# Mutating a nanobody against cofilin

The target is cofilin, with this sequence: MSRSGVAVADESMKAFNDLKLGKKYKFVLYGLNDSKTEIIVKETSDAQDYDAFLEKLPEDDCLYAVYDFEYEIGGNEGKRSKIIFYTWSPDTAPVRAKMVYASSKDALRRALNGVSTDIQGTDFSEVAYESVLDRVSKGAGSH

The starting nanobody, numbered sequentially along its chain, is: EVQLVESGGGVVQPGGSLRLSCVASRITVSDYIMAWYRQTPGNQRDWLATIKRSGSTFYADSVKGRFTVSRDNAKNTVYLQMNSLRPEDTALYYCRDNRSPYWGQGTLVTVSS

All structures and effects described here are predictions, with no binding measurements behind them.

## K52L/Y59R

Together, the CDR2 mutations K52→L/Y59→R are expected to help, and the variant becomes the parent sequence. The binder's K52 hydrogen-bonds to the backbone of target E55 and L57. Leucine gives up those bonds, but stays against E55 and adds a nonpolar contact with target F124. At binder position 59, tyrosine has no lasting contact, while arginine brushes target E59, whose negative charge may suit it. This variant alone cannot tell us which mutation matters more.

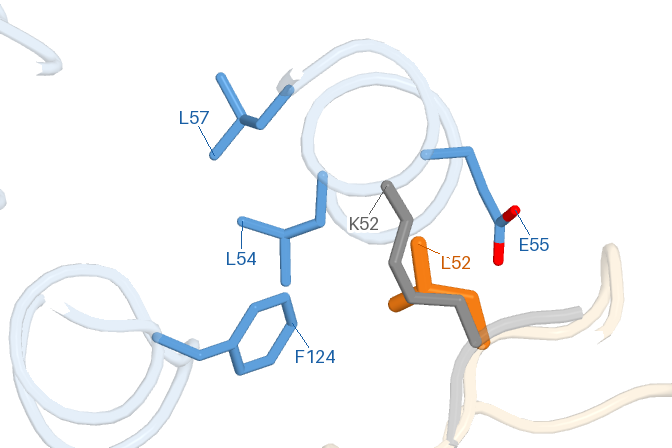
K52→L beside target L54, E55, L57 and F124, with the old side chain in gray, the new one in orange and target residues in blue. Throughout, dashed lines are the polar contacts of just the one model drawn; the description keeps to bonds found in a majority of the models.

## R99D

R99→D, in CDR3, is expected to hurt badly. In the parent sequence, R99 forms a salt bridge with target D49 and lies against target D51 and Y129. With aspartate there, no reliable binding pose emerges. The likely reason is that a negative charge now faces two acidic residues, turning attraction into repulsion. Arginine stays.

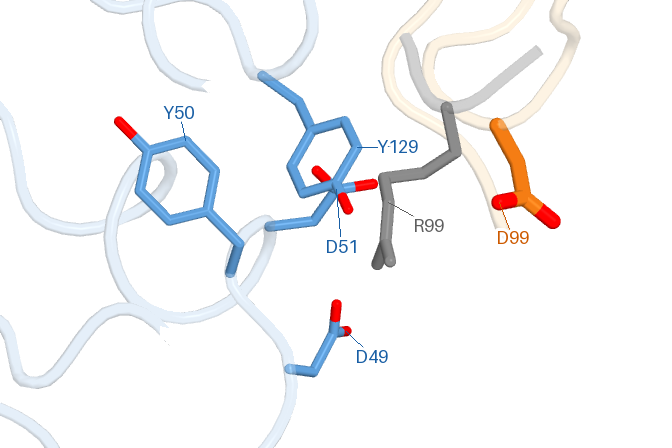
R99→D near target D49, D51 and Y129, with the variant laid onto the parent's pose.

## F58M

The CDR2 mutation F58→M is expected to help and is carried forward. Phenylalanine rests on target E59, W88 and F124; methionine keeps all three and also reaches target L57. A flexible, nonpolar chain may follow this surface more closely than a rigid ring can.

The neighbors adjust too. The backbone of binder R59 hydrogen-bonds to target E59, binder K64 pairs with target D60, and a like-charge encounter between binder D61 and target D91 disappears. In exchange, binder L52 leaves target F124, and binder R53 loses a hydrogen bond to the backbone of target D51.

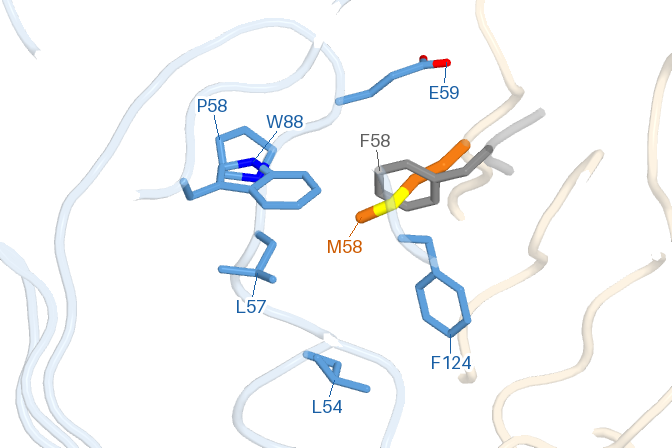
F58→M among target L54, L57, P58, E59, W88 and F124.

## I33Q/R99Y

A large setback comes with I33→Q/R99→Y: the pair is expected to hurt and is dropped. I33, in CDR1, normally sits against target D51, L54 and F124, and R99 supplies the salt bridge to target D49. The variant docks differently, with Q33 hydrogen-bonding to target S131 and D134 and Y99 leaning on target R135. Removing a hydrophobic anchor and a charge pair at once may leave too little to hold the original pose.

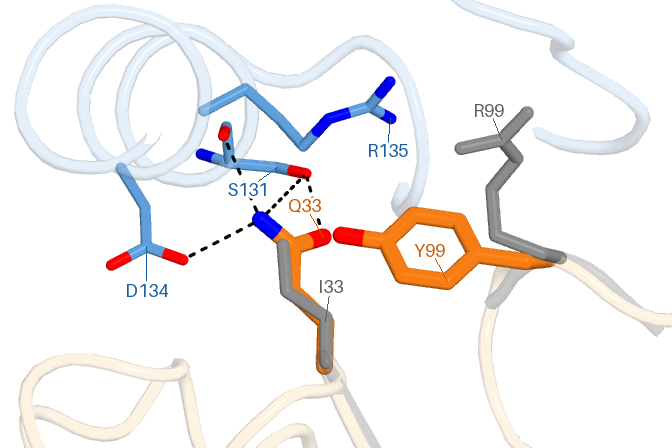
I33→Q/R99→Y with target S131, D134 and R135, the old binder laid onto the new pose.

## I33Y/N98I

I33→Y/N98→I is expected to hurt severely, so the parent sequence stands. The complex can no longer be modelled with confidence. Tyrosine may be too bulky where I33 meets target L54 and F124. In CDR3, an isoleucine side chain cannot reproduce the hydrogen bonds from N98 to target D51 and the backbone of Y129. Either change could be responsible.

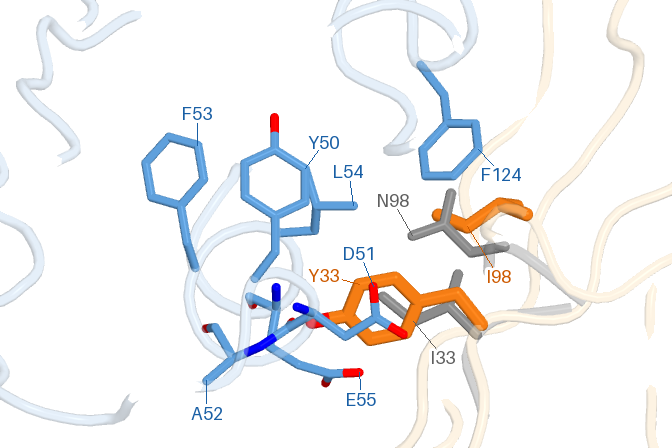
I33→Y/N98→I near target D51, L54, E55 and F124, with the variant laid onto the parent's pose.

## L52F/R99S

The combination L52→F/R99→S is expected to hurt and is not kept. Phenylalanine touches more than leucine does, adding target L54 and F124 to E55. Serine, however, only grazes target D51, giving up arginine's hold on target D49 and Y129. Binder S54 also loses its hydrogen bonds to target E55, and binder M58 slips off target F124. Extra packing at one position need not make a better interface overall.

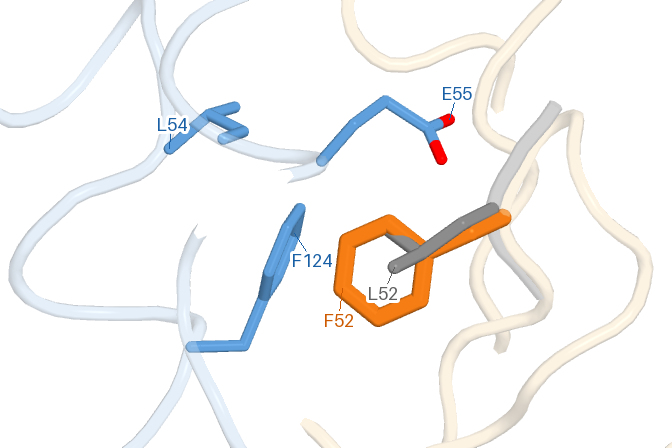
L52→F beside target L54, E55 and F124.

## R59N

On its own, R59→N is expected to hurt a great deal, and arginine is retained. The backbone hydrogen bond from binder position 59 to target E59 disappears, and asparagine only skims target T92. Further off, binder P101 gains contact with target E130 while binder R99 loses contact with target D51. Since the broken bond belongs to the backbone, arginine's side chain probably acts indirectly, by positioning the chain or offering positive charge to an acidic area.

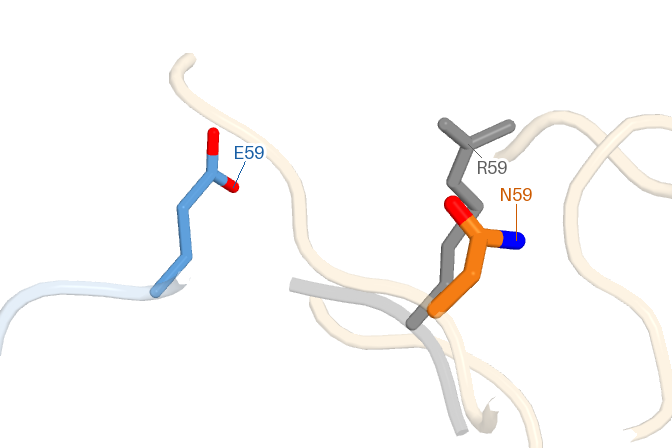
R59→N next to target E59.

## R59Y

R59→Y, which restores the starting residue, is expected to hurt sharply and is set aside. Tyrosine hardly reaches target E59, and the backbone hydrogen bond is again missing. The salt bridge between binder K64 and target D60 breaks, and binder D61 is once more close to the like-charged target D91. Both a small and a large neutral residue fall short here, which suggests that arginine's charge matters.

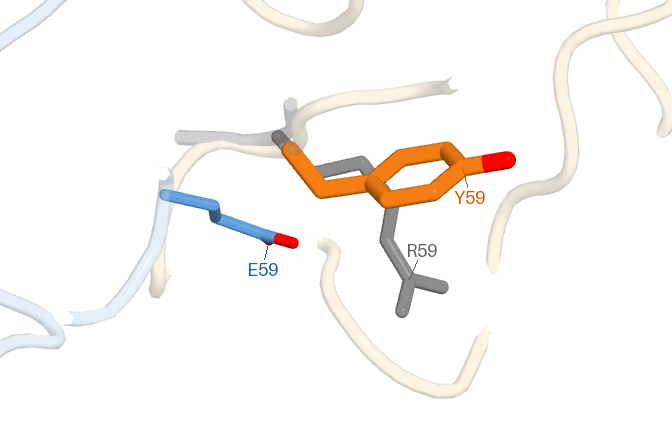
R59→Y next to target E59.

## R99H/P101R

Two CDR3 mutations, R99→H/P101→R, are jointly expected to help, and both enter the parent sequence. Histidine surrenders the salt bridge to target D49, but hydrogen-bonds to target D51 and still lies against D51 and Y129. Where proline only brushes target E130, R101 rests along it and forms a salt bridge with target D134. The loop thus trades one charge pair for another on an acidic helix, though the two mutations' shares of the gain cannot be separated.

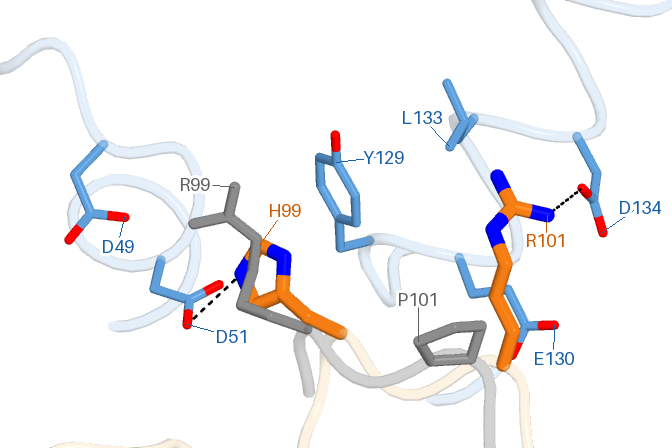
R99→H/P101→R with target D49, D51, Y129, E130 and D134.

## L52F/R53Y

With L52→F/R53→Y, the change is expected to hurt heavily, and neither mutation is adopted. No dependable pose is found. In the parent sequence, CDR2 residue R53 forms salt bridges with target D49 and E55, and its backbone also hydrogen-bonds to E55. Neutral tyrosine cannot make those charge pairs. That is a plausible cause, although two adjacent rings might also crowd the spot where L52 meets target E55.

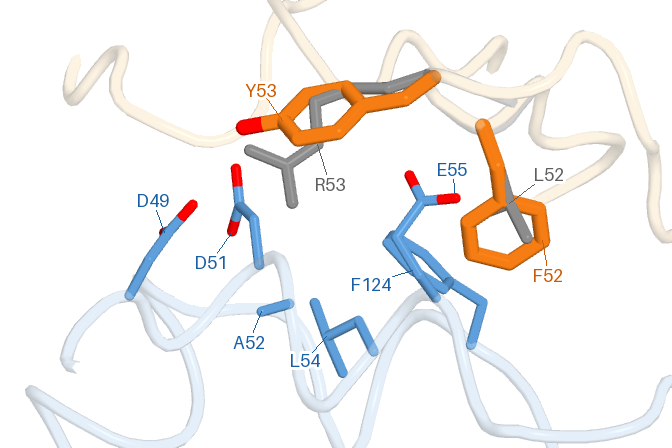
L52→F/R53→Y near target D49, D51, E55 and F124, with the variant laid onto the parent's pose.

## M58Y/N98Q

M58→Y/N98→Q is expected to hurt substantially and goes no further. Tyrosine gains a hydrogen bond to the backbone of target L57 and contacts with target P58 and F124, but loses methionine's contact with target W88. Glutamine, just one carbon longer than asparagine, makes neither of N98's hydrogen bonds to target D51 and Y129, which hints that those bonds need a precise reach. Binder L52 now touches target F124, but binder I33 leaves it, and binder R53 and S54 loosen their hold on target E55.

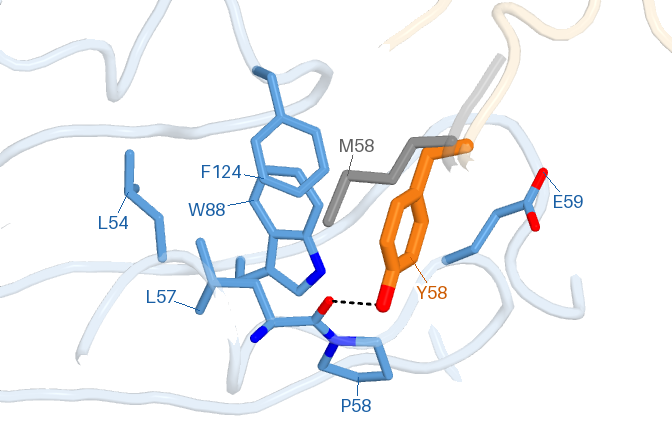
M58→Y among target L57, P58, E59, W88 and F124.

## I33Q/R59Y

The pairing I33→Q/R59→Y is expected to hurt markedly, leaving the parent sequence as it is. The nanobody moves to a different site. Q33 meets target V8, D10 and M13 in place of isoleucine's D51, L54 and F124, while Y59 brushes target L21 and has no bond to target E59. R59→Y is already costly alone, so glutamine's part is uncertain, although both variants containing Q33 change pose.

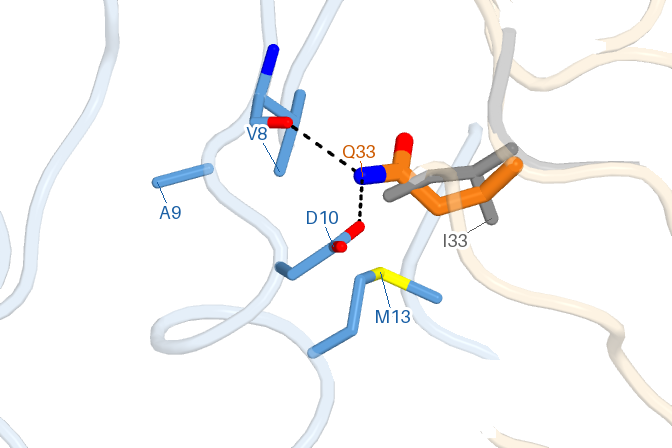
I33→Q with target V8, D10 and M13, the old binder laid onto the new pose.

## H99Y/R101M

In CDR3, H99→Y/R101→M is expected to hurt considerably and is discarded. Tyrosine keeps histidine's contacts with target D51 and Y129 and adds hydrogen bonds to the backbone of target Y50 and D51. Methionine still lies along target E130, but has no charge to pair with target D134. Binder S54 also loses a hydrogen bond to target E55. The missing salt bridge is a reasonable suspect, though tyrosine's bulk could contribute.

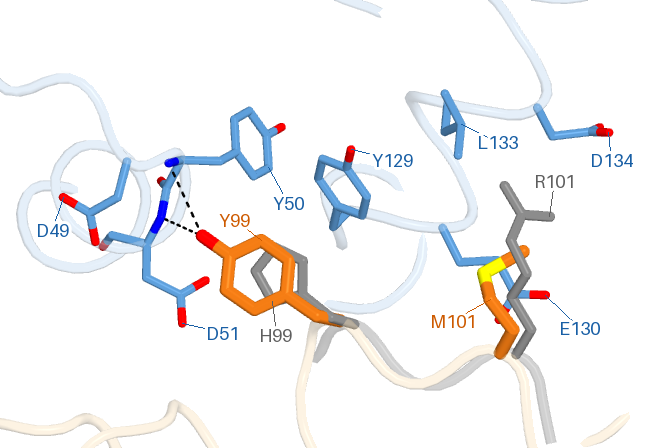
H99→Y/R101→M with target Y50, D51, Y129, E130 and D134.

## R53Q/S100G

R53→Q/S100→G is expected to hurt greatly and is not taken up. The variant has no convincing pose. Glutamine can donate hydrogen bonds, but lacks the charge behind R53's salt bridges with target D49 and E55. Binder S100 has only a glancing contact with target E130, so the loss of arginine seems the likelier cause, although glycine could make CDR3 too flexible.

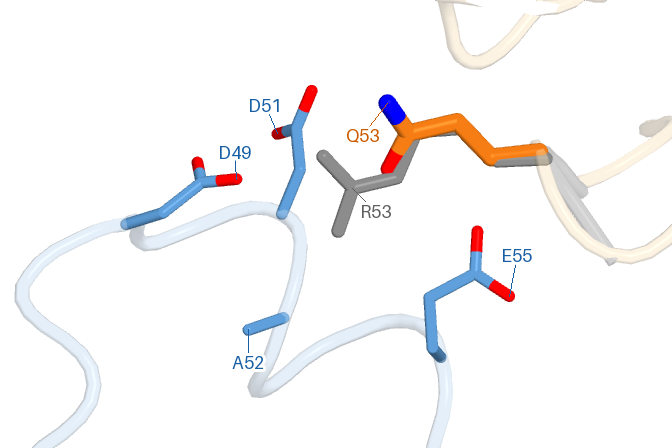
R53→Q near target D49, D51 and E55, with the variant laid onto the parent's pose.

## A35G

The CDR1 mutation A35→G is expected to make little difference, and the parent sequence keeps alanine. Its methyl group only just reaches target F124, and glycine has no lasting contact. Binder N98 picks up target A128 while binder R53 loses its packing against target E55. The methyl group appears to contribute little.

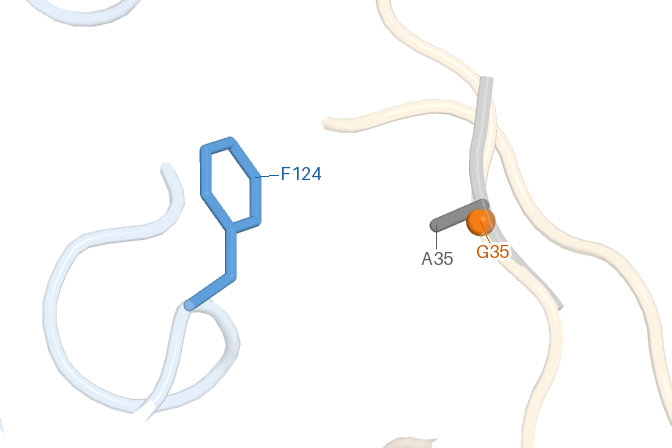
A35→G beside target F124.

## A35K

A35→K is expected to hurt drastically, so alanine remains. The slight contact with target F124 gives way to a complex with no trustworthy pose. There is probably no room for a long, charged side chain beside that aromatic ring. A position can add little to an interface and still tolerate only small residues.

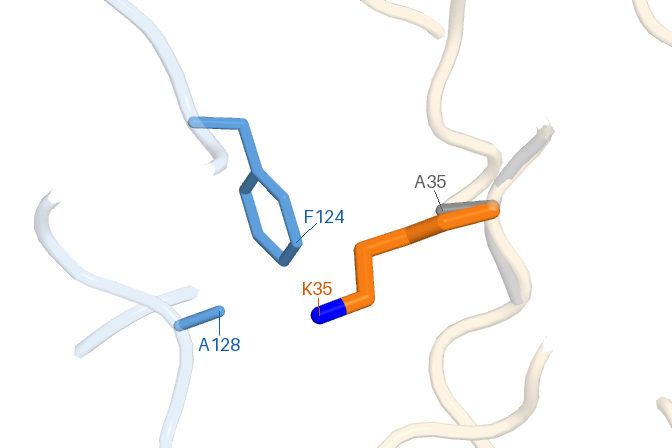
A35→K near target F124 and A128, with the variant laid onto the parent's pose.

## What cofilin wants from a binder

The best design carries K52→L/F58→M/Y59→R/R99→H/P101→R. It has a confidently modelled interface and is expected to do far better than the starting nanobody.

Its sequence is: EVQLVESGGGVVQPGGSLRLSCVASRITVSDYIMAWYRQTPGNQRDWLATILRSGSTMRADSVKGRFTVSRDNAKNTVYLQMNSLRPEDTALYYCRDNHSRYWGQGTLVTVSS

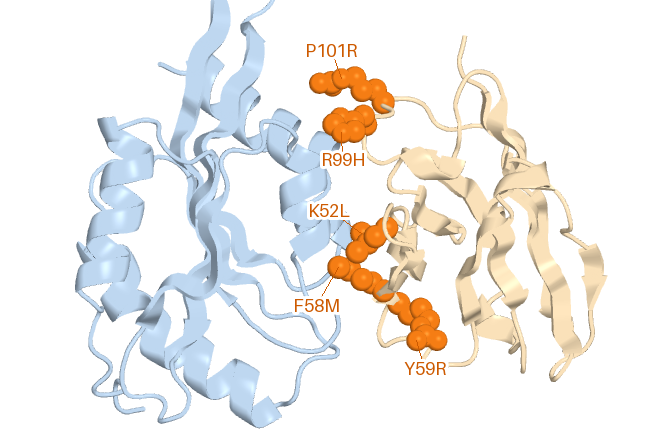
The whole final complex, with cofilin in pale blue, the nanobody in pale orange and the side chains that differ from the start as orange spheres.

The predictions favor nonpolar cover over the patch formed by target L54, L57, W88 and F124. Binder I33, W47 and T50 meet F124, flexible M58 reaches L57 and W88, and L52 lies alongside on target E55. Binder position 35 is best kept small.

Around that patch, the target's acidic residues favor positive charges and well-placed hydrogen bonds. Binder R53 pairs with target D49 and E55, R101 pairs with target D134, and R59 bonds through its backbone to target E59. Binder S54 hydrogen-bonds to target E55, while N98 and H99 engage target D51 and Y129.

The clearest things the predictions argue against are aspartate at binder position 99, lysine at 35, and asparagine or tyrosine at 59. Replacing I33, R53, N98 or R101 also looks risky, although that evidence comes only from paired mutations. Larger aromatic side chains often add contacts here, yet none of the variants introducing one is expected to help.